The target is the Reelin domain-containing protein of Pieris macdunnoughi.

Target sequence: MISRLVVLFLLYWRHRTQPLSTIPYRFVASSAMYRPGMRITVSIEGVDTFKGFFIQARSVETNDWIGAWEKTPNTTVHPECSSVTHADPRDKSRATLVWRSPQHTHGRVYFTGTILKNYGTFWSNLIADAPQDPADLQIIG

Starting minibinder sequence: MTLDELTDILAGMEAFFMYMMEIIEEAARRRGSRRSRRRRRRIRRSFRREFRKMLRLAVAQYKAEN

Backbone model:
């Protein structure tokens, strides 16, 4: 059951998120397909800076959380929901995040979440572009 | 509650902590804090610890409902 405060927050968040057309960052993944134990690189890049992000990996097939993020000094990982966030809210112009697929499955993954220029300026419900996936050639055959 | 709504709540918690840290850093800068760097690092770790606790509760609530 969602509390009244949570409902008010969600209405606020949906009204305050920046239009997608205004996003000054590239948010890309190296693949949308995974094999067992595969690494996928997810990148945030732009001429403008950002202070943070909250990015989550989800299965296309099940729409559940999937896989794990590799921890770095620059990130905090949340295994409970297959999510990764910045460690420090300093200005950044680039973040490179590495996701590992489950050891015993294959499928499709998408990376979704929020990029924050600052606490009051953010783009939510993003999905990383995956313009090329090495596994796509295997599917075509 | 949907998975997208949970994700927005967690992102909002990150934005809130970012806001609180900016306020704390601004106040320290204005006063010329004597030990501000160590204190700010300790406060940041505390926020991260609290965020992780709230995230675990929110995730558990979501799983119980779905």
């Amino acid at each position: 059951m969602i509390s009244r405060l949570v409902v008010l927050f969600l209405l606020y968040w949906r009204h305050r998120t920046q239009p997608l057309s205004t996003i000054p960052y590239r948010f890309v993944a190296s693949s949308a397909m995974y094999r067992p134990g595969m690494r996928i690189t997810v990148s945030i890049e732009g001429v403008d800076t950002f202070k943070g992000f909250f990015i989550q990996a989800r299965s296309v097939e099940t729409n559940d959380w999937i896989g794990a993020w590799e921890k770095t000094p620059n990130t905090t990982v949340h295994p409970e929901c297959s999510s990764v966030t910045h460690a420090d809210p300093r200005d950044k112009s680039r973040a490179t995040l590495v996701w590992r697929s489950p050891q015993h499955t294959h499928g499709r993954v998408y990376f979704t979440g929020t990029i924050l220029k600052n606490y009051g300026t953010f783009w939510s419900n993003l999905i990383a572009d995956a313009p090329q996936d090495p596994a796509d050639l295997q599917i075509i055959g | 509650m949907t998975l997208d709504e949970l994700t927005d709540i967690l992102a909002g918690m990150e934005a809130f902590f970012m806001y609180m840290m900016e306020i704390i850093e601004e106040a320290a800068r204005r006063r010329g804090s004597r030990r501000s760097r160590r204190r700010r690092r300790r406060i940041r770790r505390s926020f991260r610890r609290e965020f992780r606790k709230m995230l675990r509760l929110a995730v558990a609530q979501y799983k119980a409902e779905n």

Every structure and binding outcome described here comes from computation, with nothing measured by experiment.

The first variant carries V59T, in the binder's second helix, and is predicted to bind far more weakly than the starting design. V59 rests against target W65 and C81, whereas the threonine variant has no reliable bound pose. Threonine is close to valine in shape but exchanges a methyl group for a hydroxyl, so the likely cost is placing a polar group against a nonpolar patch. The starting design remains the current lead.

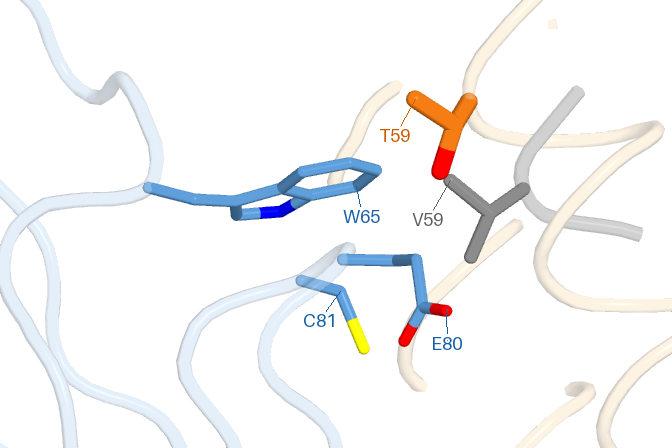
Binder V59T is shown near target W65, E80 and C81, with the old side chain in gray, the new one in orange and target residues in blue. Only one of the repeated predictions is pictured each time, with dashes for its possible hydrogen bonds; a bond that most other predictions lack is treated as absent in the text.

With L3R, near the start of the first helix, predicted binding suffers greatly. L3 lies against target R58 and W65, and after the mutation the binder cannot be placed with confidence. Arginine's broad, charged tip may be hard to accommodate beside the target's own arginine, though there is no dependable structure to confirm this. Leucine stays.

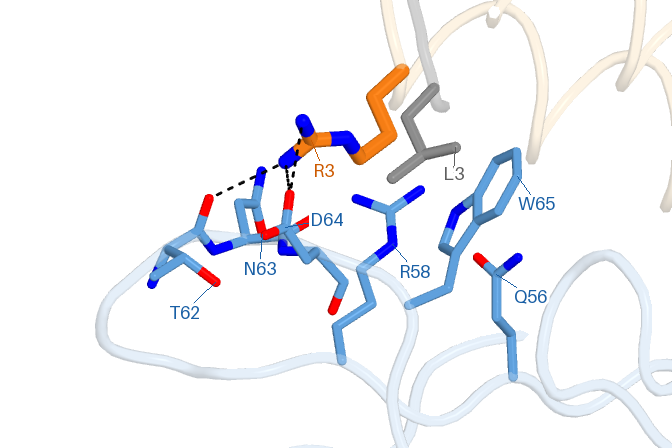
Binder L3R is shown with nearby target residues, including R58, N63, D64 and W65.

Consider L10T with Y62A, a pair that sharply worsens modeled binding. In the current lead, L10 on the first helix touches target F54, and Y62 on the second touches target W65. Both mutations shorten a side chain that meets an aromatic ring, and no convincing pose remains. Lost packing is a reasonable explanation, but the damage cannot be assigned to either mutation, and neither is kept.

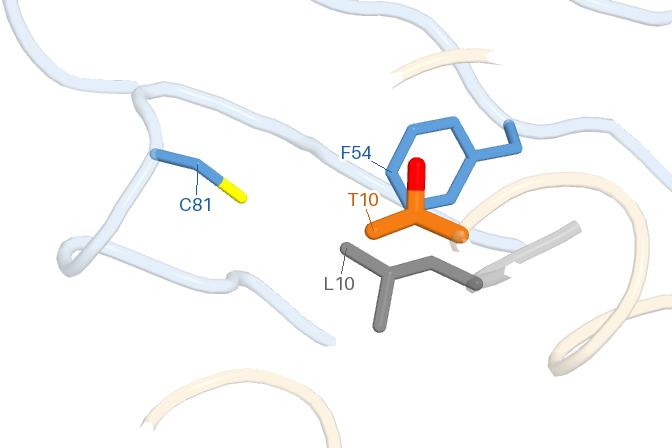
Binder L10T is shown beside target F54 and C81.

Modeled next is L10Q alone, and it appears to impair binding severely. Glutamine still reaches target F54, as leucine does, so the contact changes lie elsewhere. Binder E14, one helical turn away, loses its hydrogen bond to target H86, while binder R52 gains one to the backbone of target V77. This suggests that Q10 and E14 sit poorly together on this surface. The current lead is unchanged.

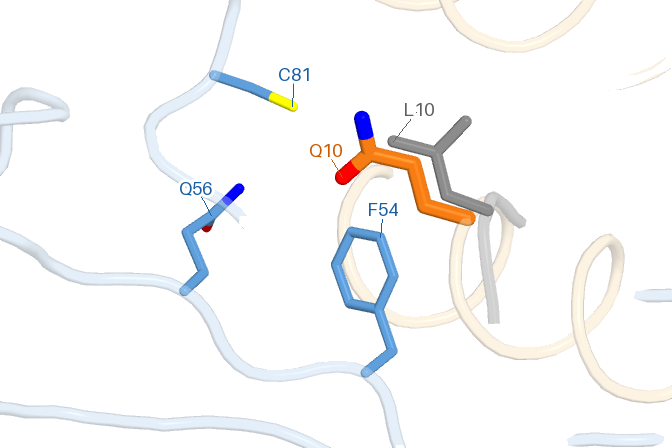
Binder L10Q is shown with target F54, Q56 and C81.

The next variant combines L10Q with E14T and is predicted to bind more strongly than the current lead. Q10 again touches target F54. Binder position 14 gives up glutamate's contacts with target T85 and H86, including the hydrogen bond, and the shorter threonine joins Q10 against F54. Binder D8, I9 and M18 gain contacts with target R14, V7 and H86, respectively, while binder T7 loses its hold on target F54 and Q56, and binder E5 leaves target L10.

Comparison with L10Q alone shows that E14T helps the prediction when Q10 is present, perhaps because a compact, uncharged side chain fits better beside the aromatic ring. It does not tell us what E14T would do with leucine at position 10. Both mutations are carried forward in the current lead.

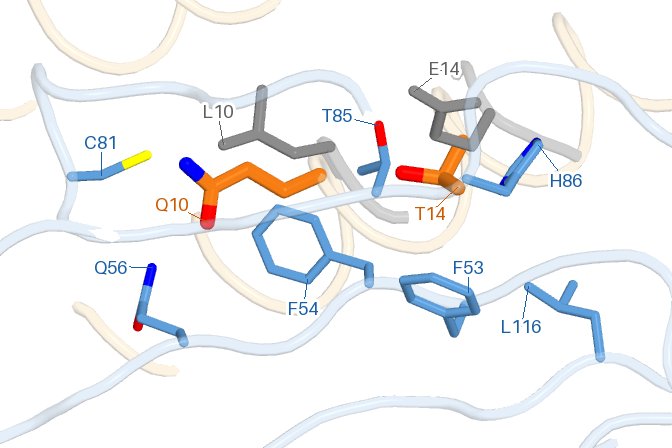
Binder E14T and L10Q are shown among target residues including F54, Q56, T85 and H86.

As for R48W, in the second helix, computed binding suffers badly. R48 lies against target A87 and donates a hydrogen bond to its backbone, whereas tryptophan only grazes target T76 and T85. Binder M21 also loses target P89, among other shifts along the first helix. A rigid ring probably cannot reproduce the flexible reach of arginine to that backbone, and the mutation is dropped.

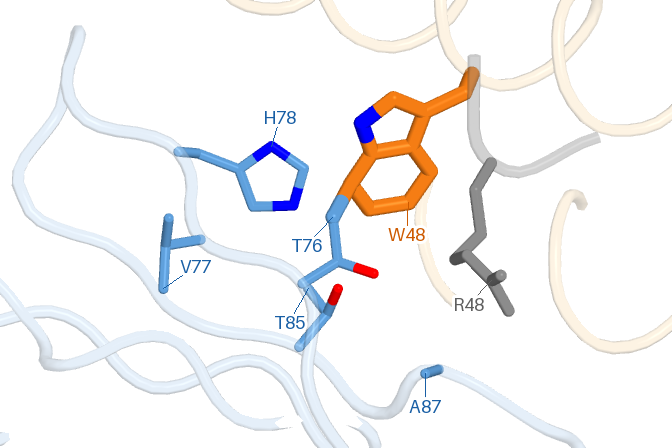
Binder R48W is shown with target T76, V77, H78, T85 and A87.

Take A11K with K63P, which together are expected to weaken binding greatly. A11 lightly touches target W13 and T114, and K63, near the binder's end, brushes target W65 and E80. The variant yields no trustworthy pose. Lysine may crowd the space around alanine, and proline may disturb the end of the second helix, but the two effects cannot be separated here. Neither mutation is retained.

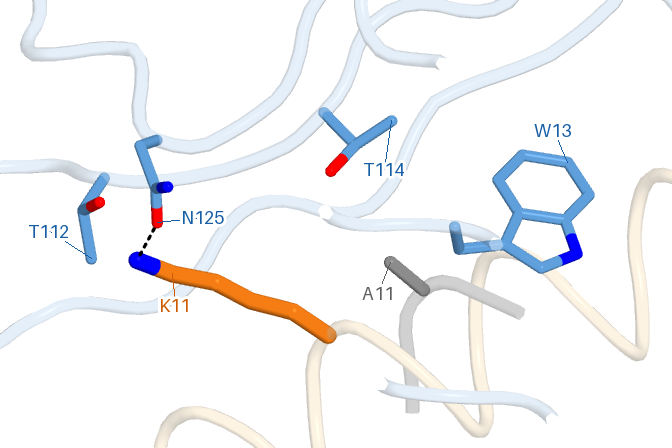
Binder A11K is shown near target W13, T112, T114 and N125.

Here the model tests E22N, in the first helix, and it appears to impair binding. E22 lies against target K51 and P89 and forms a salt bridge with K51. Asparagine, shorter and neutral, loses these interactions and touches target Y119 instead. The result suggests that a negative charge facing K51 is worth more than the replacement contact, and the current lead keeps E22.

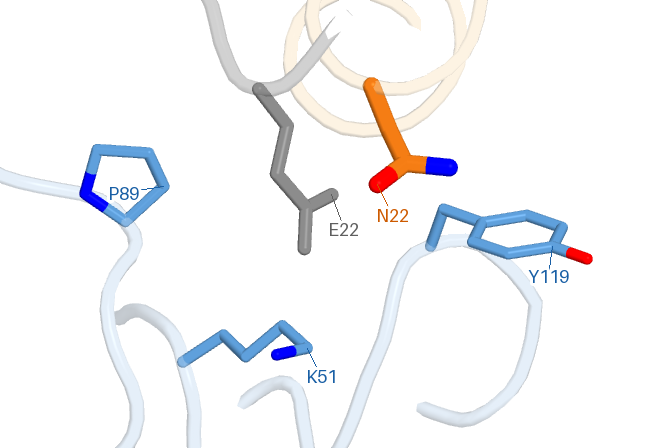
Binder E22N is shown with target K51, P89 and Y119.

A variant carrying L55Y and R56L is predicted to bind far more weakly than the current lead. These neighbors on the second helix meet different target residues, L55 touching H78 and R56 touching E80. With both replaced, the binder's placement becomes uncertain. Added bulk at 55 or the loss of a positive charge near E80 could each contribute, and the pair is discarded.

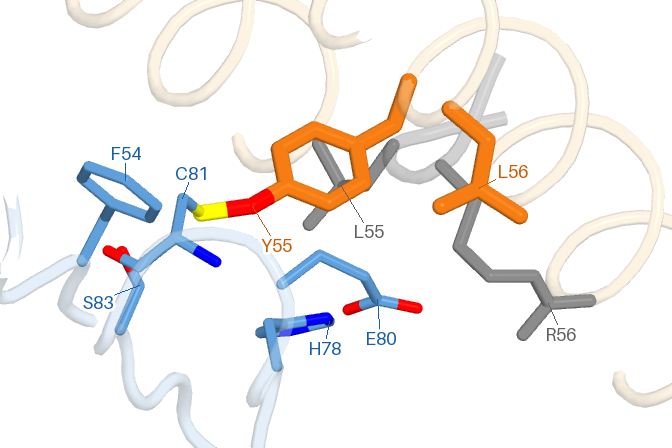
Binder L55Y and R56L are shown with target F54, H78, E80, C81 and S83.

In the case of A11F, predicted binding suffers heavily. Where alanine only skims target W13 and T114, phenylalanine presses against target F54, G113, T114, S124 and N125. Further along the helix, however, binder A15 loses target Y119 and binder E22 loses its salt bridge to target K51. The large ring may be wedging the helix out of position, which would explain how a residue can touch more of the target while the design gets worse. Alanine stays.

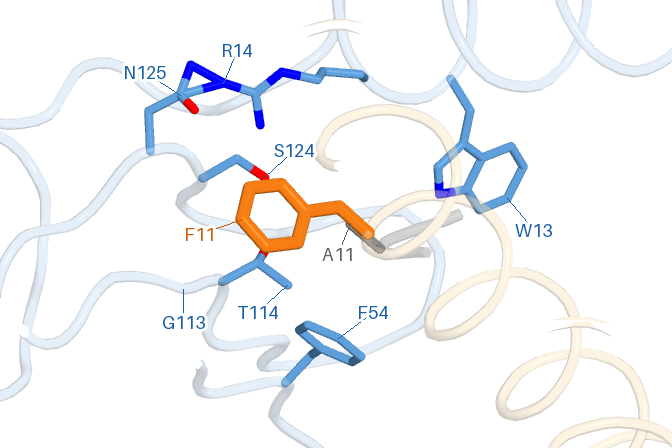
Binder A11F is shown among target residues including W13, F54, T114, S124 and N125.

Consider Y62E, which greatly worsens computed binding. Y62 rests on target W65, and with glutamate there the complex has no reliable arrangement. A charged carboxylate is probably a poor substitute for an aromatic ring against tryptophan. Unlike the earlier pair containing Y62A, this variant isolates position 62 and shows that it is sensitive in its own right. The tyrosine is retained.

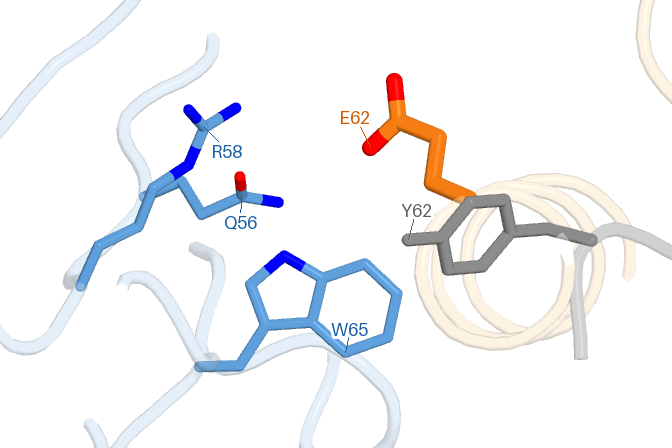
Binder Y62E is laid onto the earlier design's pose, beside target Q56, R58 and W65.

The mutation modeled in this case is R44Q, in the second helix, and it appears to impair binding severely. R44 makes only a glancing contact with target D88, and glutamine has no consistent partner. Binder R48 also stops packing against target A87, and binder Q61 loses a hydrogen bond to the backbone of target I2. So light a contact does not readily explain so large an effect. Charge attraction may matter, since R44 forms a salt bridge with D88 in the starting design. Arginine is kept.

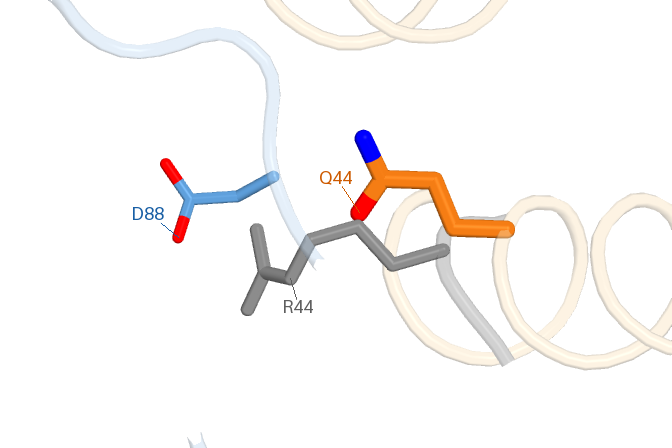
Binder R44Q is shown beside target D88.

The next variant pairs the reversion Q10L with M18A and is predicted to bind far more weakly than the current lead. Position 10 touches target F54 with either side chain. M18 spreads across target K51, H86, P89, L116 and N118, whereas alanine scarcely reaches H86 and P89. Removing that broad packing is the likeliest cause, although a contribution from the reversion cannot be excluded. Neither mutation goes forward.

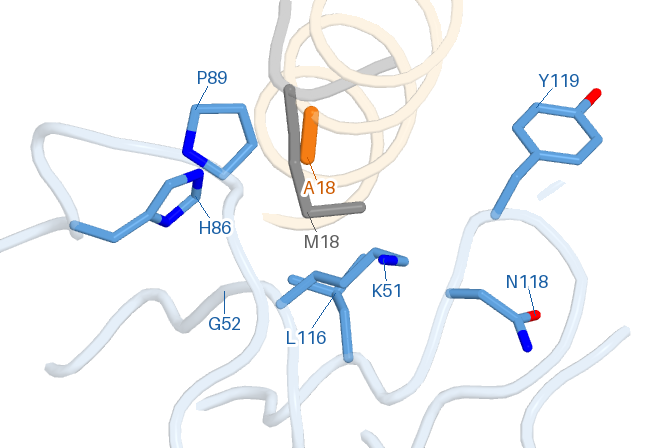
Binder M18A is shown among target residues including K51, H86, P89, L116 and N118.

With L3K and E22D together, predicted binding is essentially unaffected. K3 preserves leucine's contacts with target R58 and W65, and adds a hydrogen bond to the backbone of target N63 and a salt bridge to target D64. D22 keeps the salt bridge to target K51 but no longer packs against K51 or P89. Gains at one site may offset losses at the other. The result also suggests that positive charge alone does not explain the outcome of L3R. The current lead stays as it is.

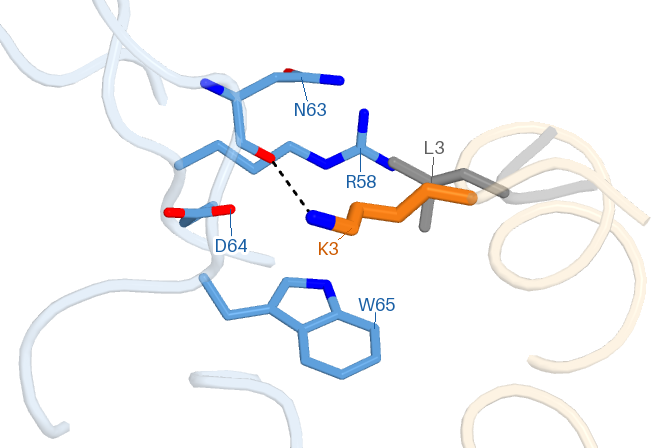
Binder L3K is shown with target R58, N63, D64 and W65.

Now take L55Y by itself, which worsens modeled binding. Tyrosine keeps leucine's contact with target H78 and extends to target F54 and C81, while binder Q61 loses its hydrogen bond to the backbone of target I2. The larger, more polar side chain may fit this space less comfortably despite its added contacts. The setback is smaller than when R56L accompanies it, suggesting that binder R56 is useful, at least beside Y55. The mutation is not adopted.

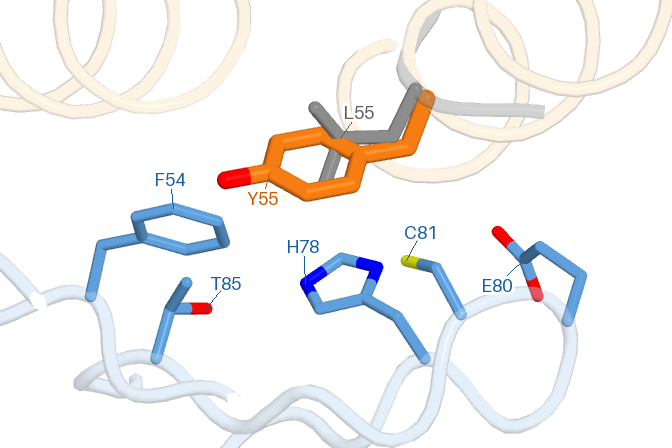
Binder L55Y is shown with target F54, H78, E80, C81 and T85.

Modeled at the same position is L55I, and it appears to enhance binding. Isoleucine touches target H78 just as leucine does, and the differences emerge on the first helix. Binder T7 regains its contact with target F54 and its hydrogen bond to target Q56, and binder E5 returns to target L10. Meanwhile binder D8 stops packing against target R14, and binder I9 leaves target V7 and L10. Different branching at the same size may let the helices settle more favorably, though the contacts do not establish this. L55I joins the current lead.

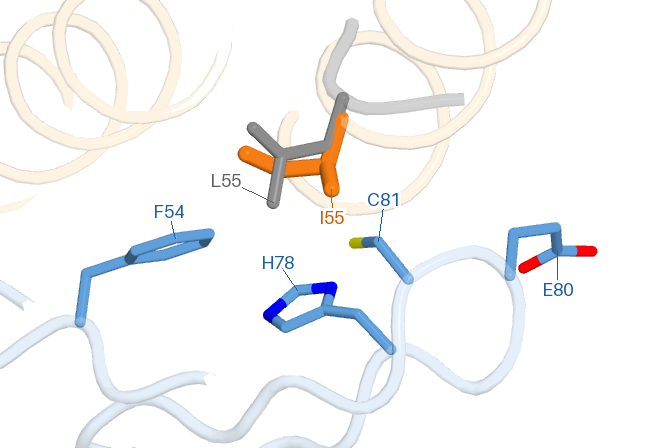
Binder L55I is shown with target F54, H78, E80 and C81.

A variant carrying A15S, in the first helix, is predicted to bind about as strongly as the current lead. Serine keeps alanine's contact with target W13 and also reaches target L116. Binder T14 gains target T85, while binder M18 loses target Y119. There seems to be room for a small hydroxyl group but no clear benefit from it, so alanine remains.

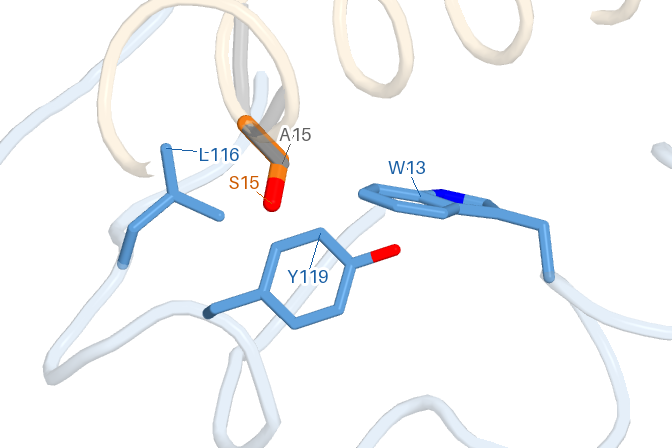
Binder A15S is shown with target W13, L116 and Y119.

The best design overall carries L10Q, E14T and L55I. It is predicted to bind far more strongly than the starting design, and its interface is modeled with confidence.

Final sequence: MTLDELTDIQAGMTAFFMYMMEIIEEAARRRGSRRSRRRRRRIRRSFRREFRKMIRLAVAQYKAEN

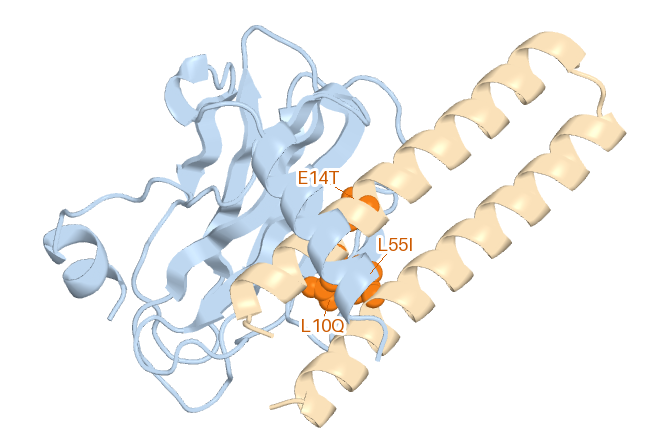
The whole final complex is shown with the target in pale blue, the binder in pale orange and the side chains that differ from the start as orange spheres.

The predictions favor a binder that covers the target's aromatic residues with side chains of closely matched size. Around target W65, that means nonpolar L3 and V59 and aromatic Y62 on the binder, with lysine at 3 tolerated alongside E22D. At target F54 they favor binder Q10 together with T14, and at target H78 they prefer isoleucine at 55 to leucine, and leucine to tyrosine. Facing target W13, small residues suit the binder: alanine at 11, and alanine or serine at 15. The long side chain of binder M18 appears worth keeping against target H86, P89 and L116, although it is never changed alone.

Among the polar contacts, the predictions favor an acidic residue at binder position 22 for target K51, and arginines at 44, 48 and probably 56 for target D88, the A87 backbone and E80, respectively. They argue against Q10 while E14 remains, arginine at 3, bulky rings at 11, 48 or 55, a polar residue at 59 and an acidic one at 62. Extra contacts at a mutated position are a poor guide to predicted binding here, so each mutation is best judged by what happens along both helices.